The target presents a binder with a mixed chemical problem. Its surface here combines the exposed edge of a β-strand, which can pair with a strand from a partner, with greasy side chains and a scattering of charges of both signs. A binder must cover the nonpolar patches, satisfy the backbone along the strand and place its own charges opposite rather than beside their like.

The target is protein-L-isoaspartate O-methyltransferase from Psychrilyobacter, a member of an enzyme family that repairs damaged proteins by methylating abnormal aspartate residues. Both the structures and the outcomes below were computed, not measured, so every statement about binding is a prediction.

Target sequence: MFEKIRKAMVENQLSYRGIKDPRVIAAFLEVERHLFVREEEIEFAYNDYPLPIGSGQTISQPYIVAYMMEKLKIEKDDIVLEVGTGSGYEAALISKIAKQVITLEVDSHLYSESKKKLKQLGYKNIEVLKKNGFEGYEKKAPYDAIIVSAAPVEIPKILMEQLKIGGRMILPLGGFSQQLIYIERNDTDKFSVTGLIYVRFVPMIK

Starting binder, a 69-residue miniprotein: MYYEVEPIEGTDDFVVEFYDDDDELIVRLTMNDRGLPKIIDIKDSEKFLELDIDEELVREVLERYREKR

Modelled complex:
């Protein structure tokens, strides 16, 4: 039932709109988004917009997640930090490509629910932690890639320091008018920043 | 803390350099005329982490750039 609708989402919302990375496409075909939404939202699971998941949070728009993952160019040997576990959907998608996903959630309910769901669904390369996302997670640093699913008002300097040299990070930046930005660590002390598309994410809370 | 702004000739970009009270460079940013950094060159990581470059400071920096160009 859902497999046909999920395939249509990938074709019409992702591939048709320019998402080309076969690893990203394969992840979206394999990960069952409807398992990550609330029961009352299941009929809308494959529409190209965010859905509420509780605690003032949403499961992100499929296109935006795919865009961010494609921009990050995640490789099979990458260790990826996600800030904002939310439903666990984005972590699940990344886990189909990366070696390991570390994902941080500050909200106790979302942390408990996502951790349980990912375990029940059989994901073995995702570590869910109850942590303030501004702190990152130094014990597993440095990371090949960092993805942030909430919008800080200024660039999160601690997360920048947790990137490998050659590592990259993507995040929405700003309050009212948010722009996705792409940050690459070029050397120990040097970073490049590229402005991308405009977006709307929930605020990143300290 | 204080900063110095220098327009980049032939572009709409500028450099802003943040210094501590001992005149030591903390960080050098290349920024566009909308206030988004393009290059972040950190000279003192500990002081950079404590430096509060918020929206108000960025607005002030942009005003200084416009005065100089």
């Amino acid at each position: 039932m859902f497999e046909k609708i999920r395939k249509a989402m990938v074709e019409n919302q992702l591939s048709y709109r320019g998402i080309k990375d076969p690893r990203v496409i394969a992840a979206f075909l394999e990960v069952e988004r409807h398992l990550f939404v609330r029961e009352e939202e299941i009929e809308f699971a494959y529409n190209d917009y965010p859905l509420p998941i509780g605690s003032g949070q949403t499961i992100s728009q499929p296109y935006i997640v795919a865009y961010m993952m494609e921009k990050l160019k995640i490789e099979k040997d990458d260790i990826v930090l996600e800030v904002g576990t939310g439903s666990g959907y984005e972590a699940a998608l990344i886990s189909k490509i990366a070696k390991q996903v570390i994902t941080l959630e500050v909200d106790s309910h979302l942390y408990s629910e996502s951790k349980k769901k990912l375990k029940q669904l059989g994901y073995k390369n995702i570590e869910v932690l109850k942590k303030n996302g501004f702190e990152g997670y130094e014990k597993k640093a440095p990371y090949d890639a960092i993805i942030v699913s909430a919008a800080p008002v200024e660039i999160p300097k601690i997360l920048m320091e947790q990137l490998k040299i050659g590592g990259r990070m993507i995040l929405p930046l700003g309050g009212f008018s948010q722009q996705l930005i792409y940050i690459e660590r070029n050397d120990t002390d040097k970073f490049s920043v590229t402005g991308l598309i405009y977006v709307r994410f929930v605020p990143m809370i300290k | 803390m204080y900063y110095e702004v220098e327009p980049i000739e032939g572009t709409d970009d500028f450099v802003v350099e943040f210094y501590d009270d001992d005149d030591e460079l903390i960080v050098r940013l290349t920024m566009n005329d909308r206030g988004l950094p393009k290059i972040i060159d950190i000279k003192d990581s500990e002081k950079f982490l404590e430096l509060d470059i918020d929206e108000e400071l960025v607005r002030e920096v942009l005003e200084r750039y416009r005065e100089k160009r």

In the starting model, the binder's fourth strand, residues 38 to 42, ran along target residues 189 to 193, with backbone hydrogen bonds from Lys38 to Val193, Ile40 to Phe191 and Ile42 to Asp189. Leu36 lay against target Ile181. Binder Phe48 and Leu49, on the first helix, covered target Lys157, and Leu49 also reached Ile158. Asp52 sat near target Glu154, an unfavorable pairing of like charges. Each step below was a trial of mutations on the working design, meaning the best design up to that point.

## Step 1: Ile39→Pro/Ile40→Lys

Both mutations fell in the binder's fourth strand. Ile39 rested on target Lys190, while Ile40 touched Met160 and Val193 and shared a backbone hydrogen bond with Phe191. The double mutant scored far below the starting design, which remained the working design. The model no longer placed the binder reliably, so no new contacts could be read. A likely reason is that proline suits a β-strand poorly and lysine brings charge to a nonpolar contact, though the two effects were not separated.

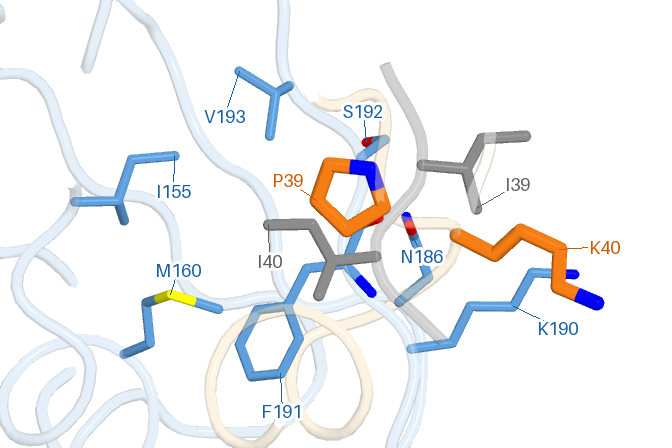
Close-up of Ile39→Pro/Ile40→Lys laid onto the earlier pose, with the old side chains in gray, the new ones in orange and target residues including Met160, Lys190, Phe191 and Val193 in blue. The close-ups each come from a single predicted structure, whose polar contacts are dashed; the description keeps to bonds found in a majority of the models.

## Step 2: Ser45→Lys/Glu55→Pro

Ser45, on the first helix, made only slight contact with target Glu161 and Asp189. Glu55, at the second helix, had no lasting contact with the target. The pair was predicted to stabilize the complex, and both mutations were carried forward. Lys45 formed a salt bridge with Glu161, and Pro55 rested against Val153, although Leu49 lost its contact with Ile158. The new opposite-charge pairing probably helped, but the share due to Pro55 is unknown.

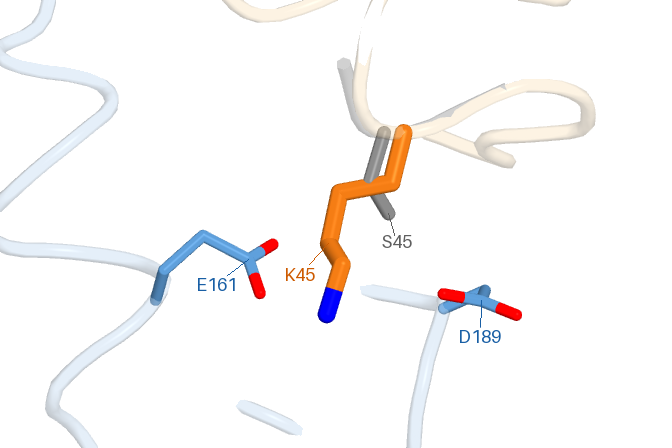
Close-up of Ser45→Lys with target residues Glu161 and Asp189.

## Step 3: Tyr3→Phe/Asp33→Glu

Tyr3, in the first strand, and Asp33, in a loop, both lacked steady contact with the target. Scores for the mutant and the working design were about level, so the working design was kept unchanged. Neither new residue touched the target. Elsewhere, binder Arg34 gained a hydrogen bond to Tyr198 and the backbone of Ile53 gained one to Glu154, with no visible benefit to the prediction. Two conservative changes away from the interface would be expected to matter little.

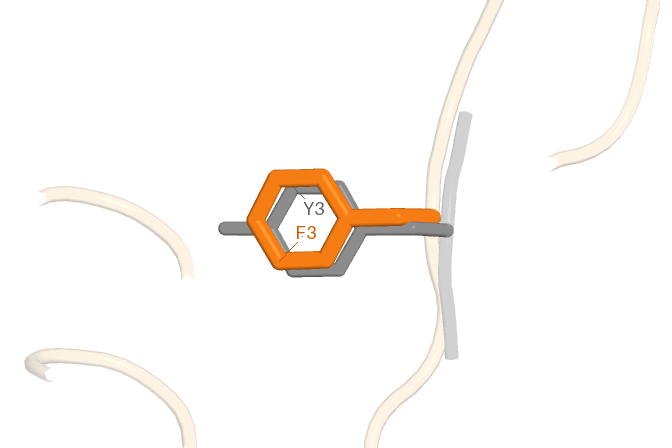
Close-up of Tyr3→Phe, with no target residue close enough to be drawn.

## Step 4: Pro37→Trp/Asp52→Tyr

Pro37, in the loop before the fourth strand, lay against target Ile155. Asp52, in a later loop, kept its negative charge close to Glu154. Together the mutations were predicted to destabilize the complex severely, and neither was retained. With the binding arrangement now uncertain, the model offered no dependable contacts for Trp37 or Tyr52. Tryptophan is much larger than proline and may not have fitted against Ile155. Tyr52 would have removed a like-charge clash, but any gain from that did not rescue the pair.

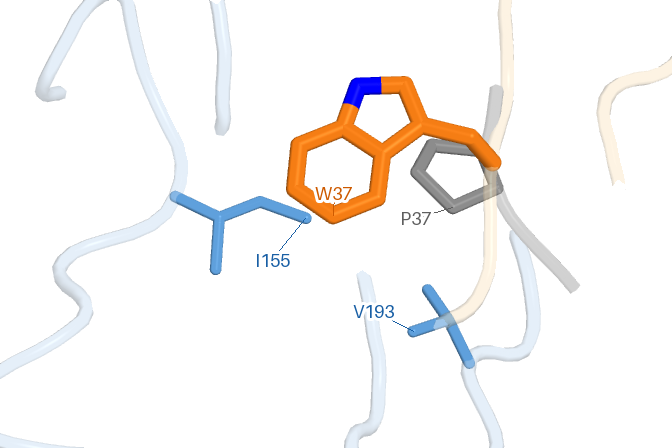
Close-up of Pro37→Trp laid onto the earlier pose, with target residues Ile155 and Val193.

## Step 5: Asp52→Arg/Ile53→Leu

The same Asp52 was changed again, this time to a residue of opposite charge, along with its neighbor Ile53, which made only marginal contact with Glu154. The result was a tie with the working design, which stood as before. Arg52 did form a salt bridge with Glu154, and the backbone of Leu53 hydrogen-bonded to the same target residue. Replacing repulsion with attraction is sound chemistry, yet the contacts do not explain why it brought no predicted gain here.

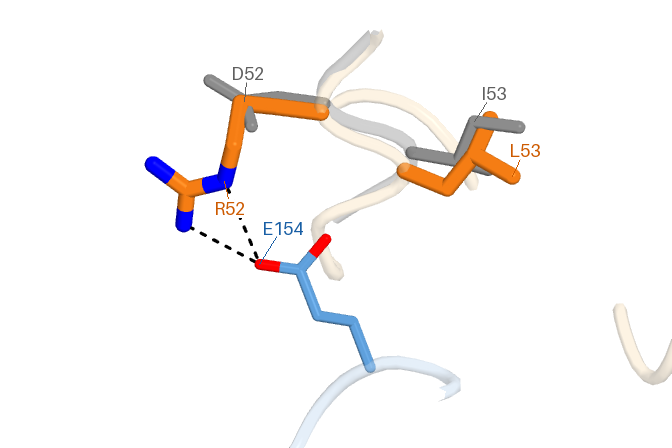
Close-up of Asp52→Arg/Ile53→Leu with target residue Glu154.

## Step 6: Ile40→Leu/Asp41→Ser

This step returned to the fourth strand. Ile40 still touched Met160 and Val193 and paired through its backbone with Phe191; neighboring Asp41 only grazed Asp189 and Lys190. The mutant scored far below the working design and was dropped. Its pose could not be trusted, leaving the new contacts unknown. Leucine is as greasy as isoleucine, so lost hydrophobicity is an unlikely cause. Its different shape, less favorable in a β-strand, may have contributed, but Ser41 could equally be responsible.

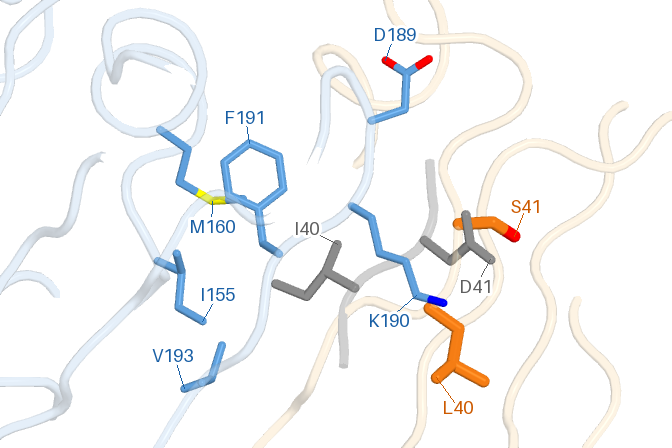
Close-up of Ile40→Leu/Asp41→Ser laid onto the earlier pose, with target residues including Met160, Asp189, Lys190, Phe191 and Val193.

## Step 7: Lys38→Arg/Phe48→Asp

Lys38 met the target through a backbone hydrogen bond to Val193, and Phe48 spread its ring over Lys157. Changing both was predicted to destabilize the complex by a wide margin, so the working design was left alone. No trustworthy interface emerged from the model. Arginine preserves the positive charge at position 38, whereas aspartate removes a large nonpolar surface at 48. That loss is the more obvious suspect, but the trial did not isolate it.

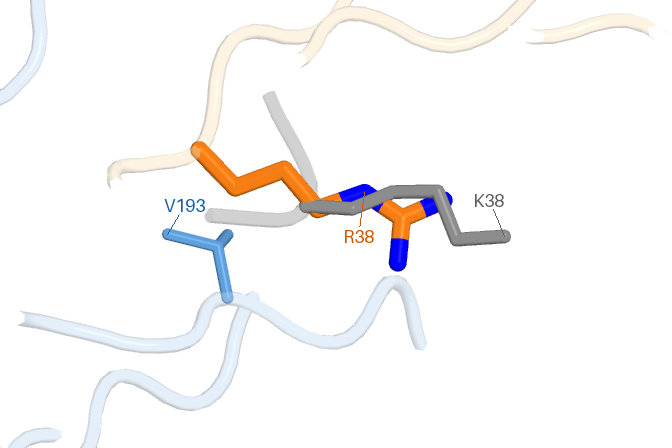
Close-up of Lys38→Arg laid onto the earlier pose, with target residue Val193.

## Step 8: Phe48→Trp/Asp52→Arg

Phe48, still lying on target Lys157, was exchanged for a larger aromatic residue, while Asp52, near Glu154, was again replaced by arginine. The combination scored above the working design, and both mutations were adopted. Trp48 kept the contact with Lys157 and Arg52 re-formed the salt bridge with Glu154, while Ile40 lost its touch on Met160. Trp48 offers a broader aromatic face to the lysine, which may have helped. Arg52 had given no gain beside Leu53, but its effect alone was never tested.

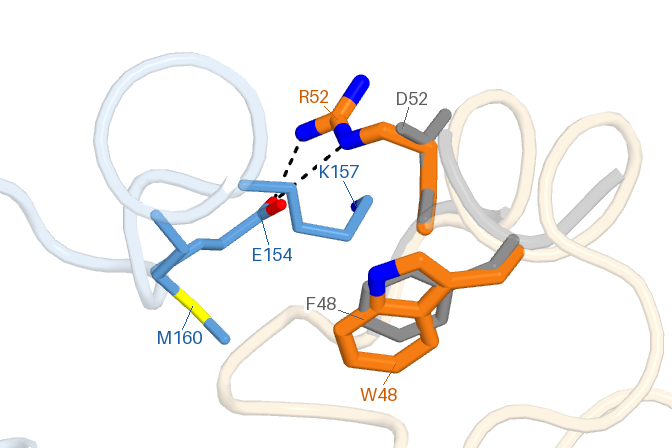
Close-up of Phe48→Trp/Asp52→Arg with target residues Glu154, Lys157 and Met160.

## Step 9: Leu36→Phe/Asp54→Ser

Leu36, in the loop leading into the fourth strand, lay against Ile181. Asp54 touched Glu154 despite their matching charges. The mutant was predicted to be much less stable as a complex, and the working design continued without it. Curiously, Phe36 touched more of the target than leucine had: Ile181, Val193, Thr194 and Gly195. Trp48 also gained a backbone hydrogen bond to Lys157. Against this, Ser54 made only faint contact with Glu154 and Pro37 came away from Ile155. These contacts do not account for so large a drop.

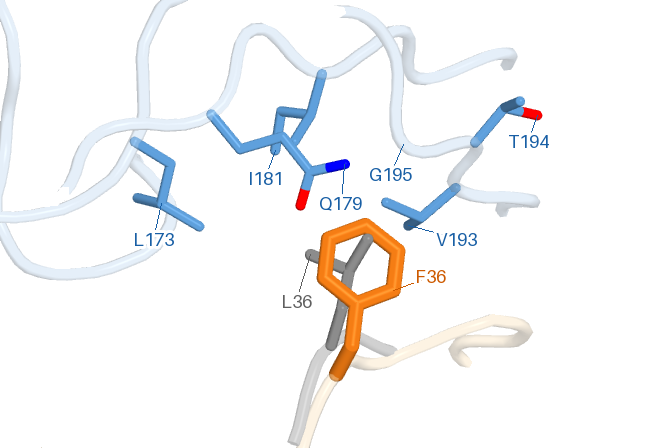
Close-up of Leu36→Phe with target residues including Ile181, Val193, Thr194 and Gly195.

## Step 10: Asp41→Glu/Pro55→Gly

Asp41 had a weak contact with target Asp189, and Pro55, introduced in step 2, now made only a light one with Val153. Despite the modest look of both changes, the score fell far below that of the working design, and neither was kept. The model lost confidence in how the partners fit together. Glycine is more flexible than proline and lacks its nonpolar side chain, which may have loosened this region. The contribution of Glu41, which keeps the negative charge, is unclear.

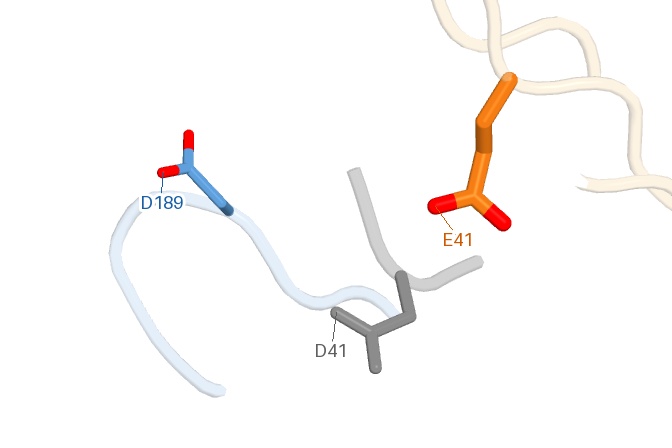
Close-up of Asp41→Glu laid onto the earlier pose, with target residue Asp189.

## Step 11: Leu36→Tyr/Asp54→Lys

Positions 36 and 54 were altered together once more, starting from the same leucine on Ile181 and the same aspartate against Glu154. Again the complex was predicted to be strongly destabilized, and the mutations were discarded. Tyr36 shifted to Leu173 and Gln179, giving up Ile181. Lys54 made little contact with Glu154 and no salt bridge, while Pro37 moved onto Val193. Tyrosine's larger, more polar side chain probably suited the Ile181 patch less well than leucine.

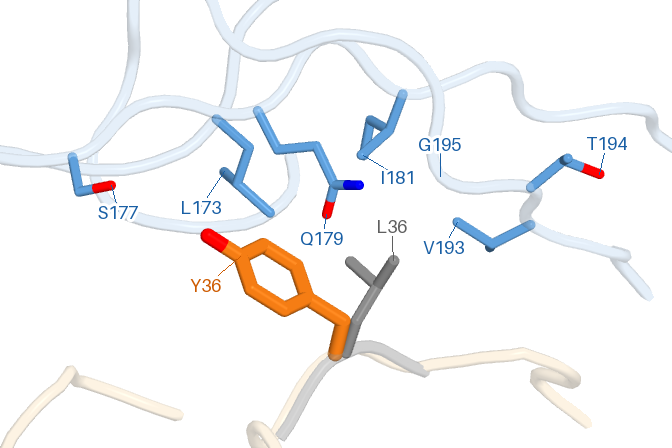
Close-up of Leu36→Tyr with target residues including Leu173, Gln179, Ile181 and Val193.

## Step 12: Leu36→Trp/Ile40→Gln

Leu36 was next replaced by tryptophan, and Ile40, which touched Val193 and paired with the backbone of Phe191, by glutamine. This mutant also landed far below the working design, which therefore did not change. Its predicted placement was too uncertain for contacts to be assigned. Glutamine puts a polar group where a nonpolar one had met Val193, a plausible cost, but the bulk of Trp36 may have mattered as much.

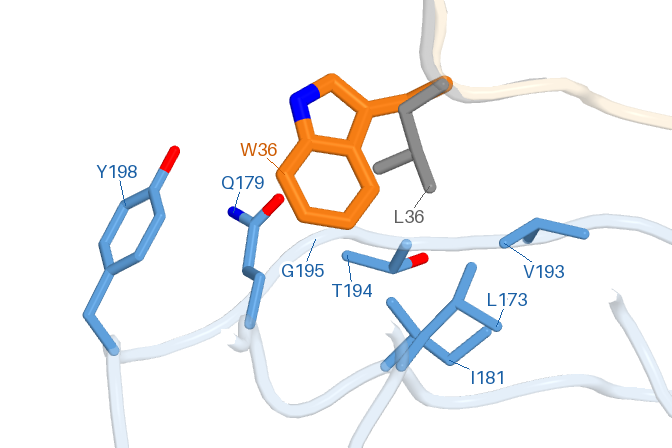
Close-up of Leu36→Trp laid onto the earlier pose, with target residues including Leu173, Gln179, Ile181 and Val193.

## Step 13: Asp41→Lys/Pro55→Ile

Asp41, lightly touching Asp189, received the opposite charge, and Pro55, beside Val153, a bulkier nonpolar side chain. A large predicted destabilization followed, and Asp41 and Pro55 both stayed in place. No settled interface was available to show where Lys41 or Ile55 would go. Lysine might have been expected to suit Asp189, so simple charge matching does not explain the result.

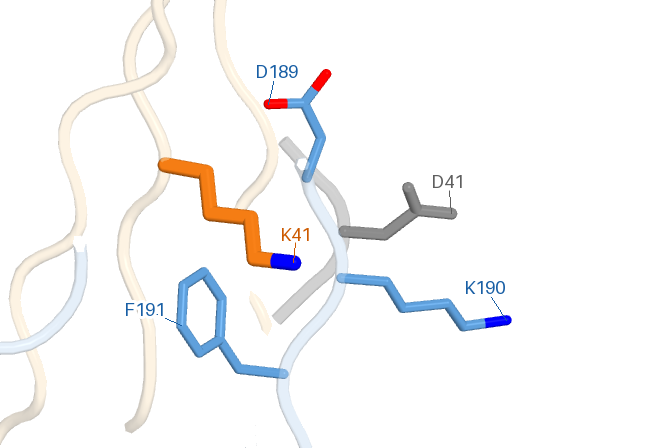
Close-up of Asp41→Lys laid onto the earlier pose, with target residues Asp189, Lys190 and Phe191.

## Step 14: Arg34→Tyr/Ile39→Met

Arg34, in the loop before the fourth strand, brushed target Tyr198. Ile39, within that strand, had slight contact with Lys190 and Phe191. The double mutant scored far below the working design and was not taken up. Once more the binding pose was unresolved. Methionine is more flexible than isoleucine and less at home in a β-strand, which may have weakened the edge pairing; the loss of arginine's charge is another possibility.

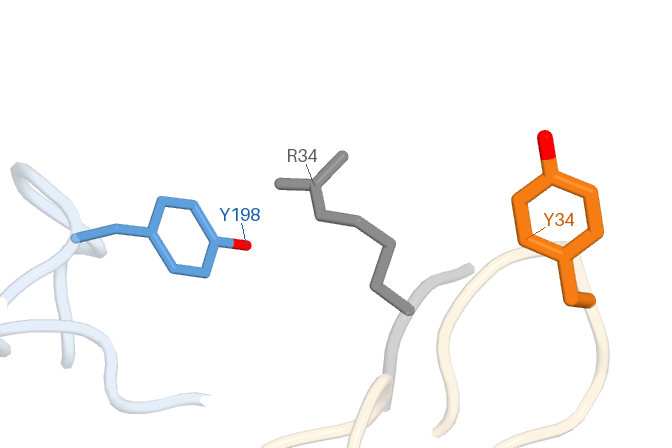
Close-up of Arg34→Tyr laid onto the earlier pose, with target residue Tyr198.

## Step 15: Ile42→Val/Leu51→Glu

Ile42 paired with Asp189 through its backbone and touched both Asp189 and Phe191. Leu51 made a backbone hydrogen bond to Lys157. The mutant scored below the working design, by a clear but less drastic margin, and was set aside. Both backbone bonds survived, but Val42 no longer reached Phe191. Ile40 gained contact with Phe191, and Trp48 a backbone bond to Lys157. Valine's smaller side chain plausibly explains its lost contact, though Glu51 may have contributed to the lower score.

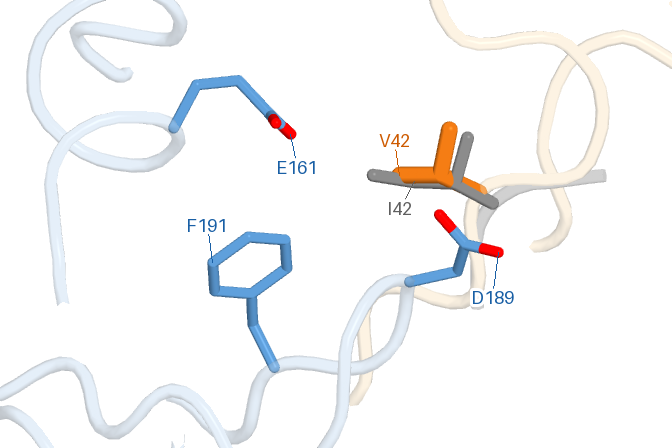
Close-up of Ile42→Val with target residues Glu161, Asp189 and Phe191.

## Step 16: Ile40→Met/Ile42→Pro

Two strand residues changed at once: Ile40, set against Val193 and paired with Phe191, and Ile42, paired with Asp189 and touching Phe191. The complex was predicted to be greatly destabilized, and both isoleucines were retained. The model gave no reliable new interface. Proline cannot serve as a backbone hydrogen-bond donor and fits poorly within a strand, so it probably disturbed the pairing, with Met40's part unresolved.

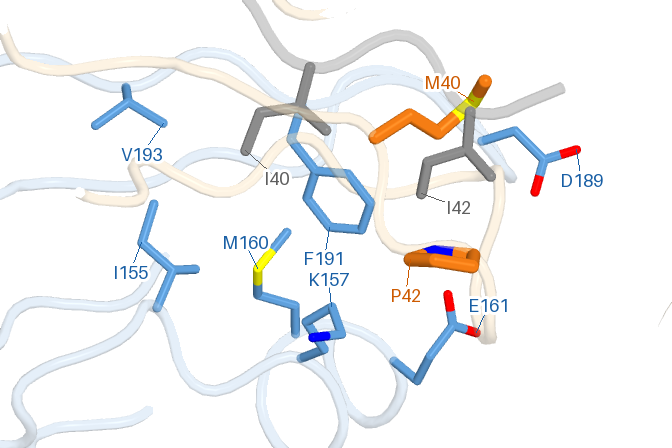
Close-up of Ile40→Met/Ile42→Pro laid onto the earlier pose, with target residues including Met160, Asp189, Phe191 and Val193.

## Step 17: Glu46→Lys/Leu49→Met

Both residues lay on the first helix. Glu46 had no steady contact with the target, and Leu49 covered Lys157. The mutant was predicted to stabilize the complex relative to the working design, and both mutations were accepted. Met49 touched Ile158 as well as Lys157, and Trp48 gained a backbone hydrogen bond to Lys157; Lys46 still met nothing. Methionine's long, flexible nonpolar side chain may explain the wider reach, but a contribution from the charge change at 46 cannot be excluded.

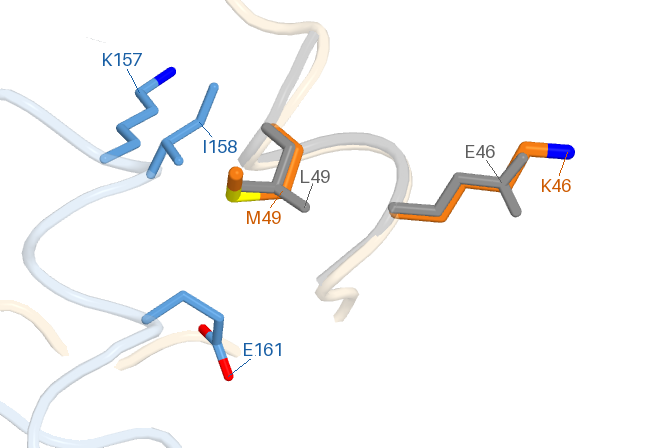
Close-up of Glu46→Lys/Leu49→Met with target residues Lys157, Ile158 and Glu161.

## The final design

The working design after step 17 was the best overall and scored far above the starting binder. It carried Ser45→Lys, Glu46→Lys, Phe48→Trp, Leu49→Met, Asp52→Arg and Glu55→Pro.

Final binder sequence: MYYEVEPIEGTDDFVVEFYDDDDELIVRLTMNDRGLPKIIDIKDKKKWMELRIDPELVREVLERYREKR

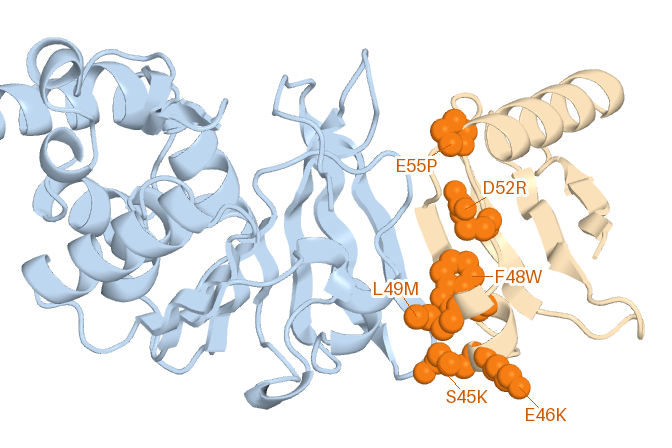
The whole final complex, with the target in pale blue, the binder in pale orange and the side chains that differ from the start shown as orange spheres.

## What this target wants from a binder

The predictions favored a binder strand that pairs with target residues 189 to 193 through the backbones of Lys38, Ile40 and Ile42. Isoleucine was the best residue tried at 39, 40 and 42. Proline at 39 or 42, and lysine, leucine, glutamine or methionine at 40, all appeared in mutants that fared far worse, though always with a second change. Valine at 42 belonged to a milder loss. Asp41 is best left alone, even though its contacts do not show why.

Before the strand, leucine at 36 was favored over phenylalanine, tyrosine and tryptophan against the Ile181 patch, and more contact there did not mean a better score. Pro37, against Ile155, is also worth keeping.

On the first helix, the predictions favored a lysine at 45 facing Glu161 and Asp189, a broad aromatic residue at 48 over Lys157, and a flexible nonpolar residue at 49 reaching Lys157 and Ile158. Near Glu154, arginine at 52 gave a salt bridge and was at least tolerated. Asp54 remained despite its like charge, since both mutants that replaced it did badly, each with a change at 36. Proline at 55, near Val153, was favored over glycine and isoleucine, again with partners that blur the verdict.

The main things to avoid are proline or polar substitutions within the pairing strand, bulky aromatics at 36, and the assumption that a matched charge or an extra contact will improve the complex by itself.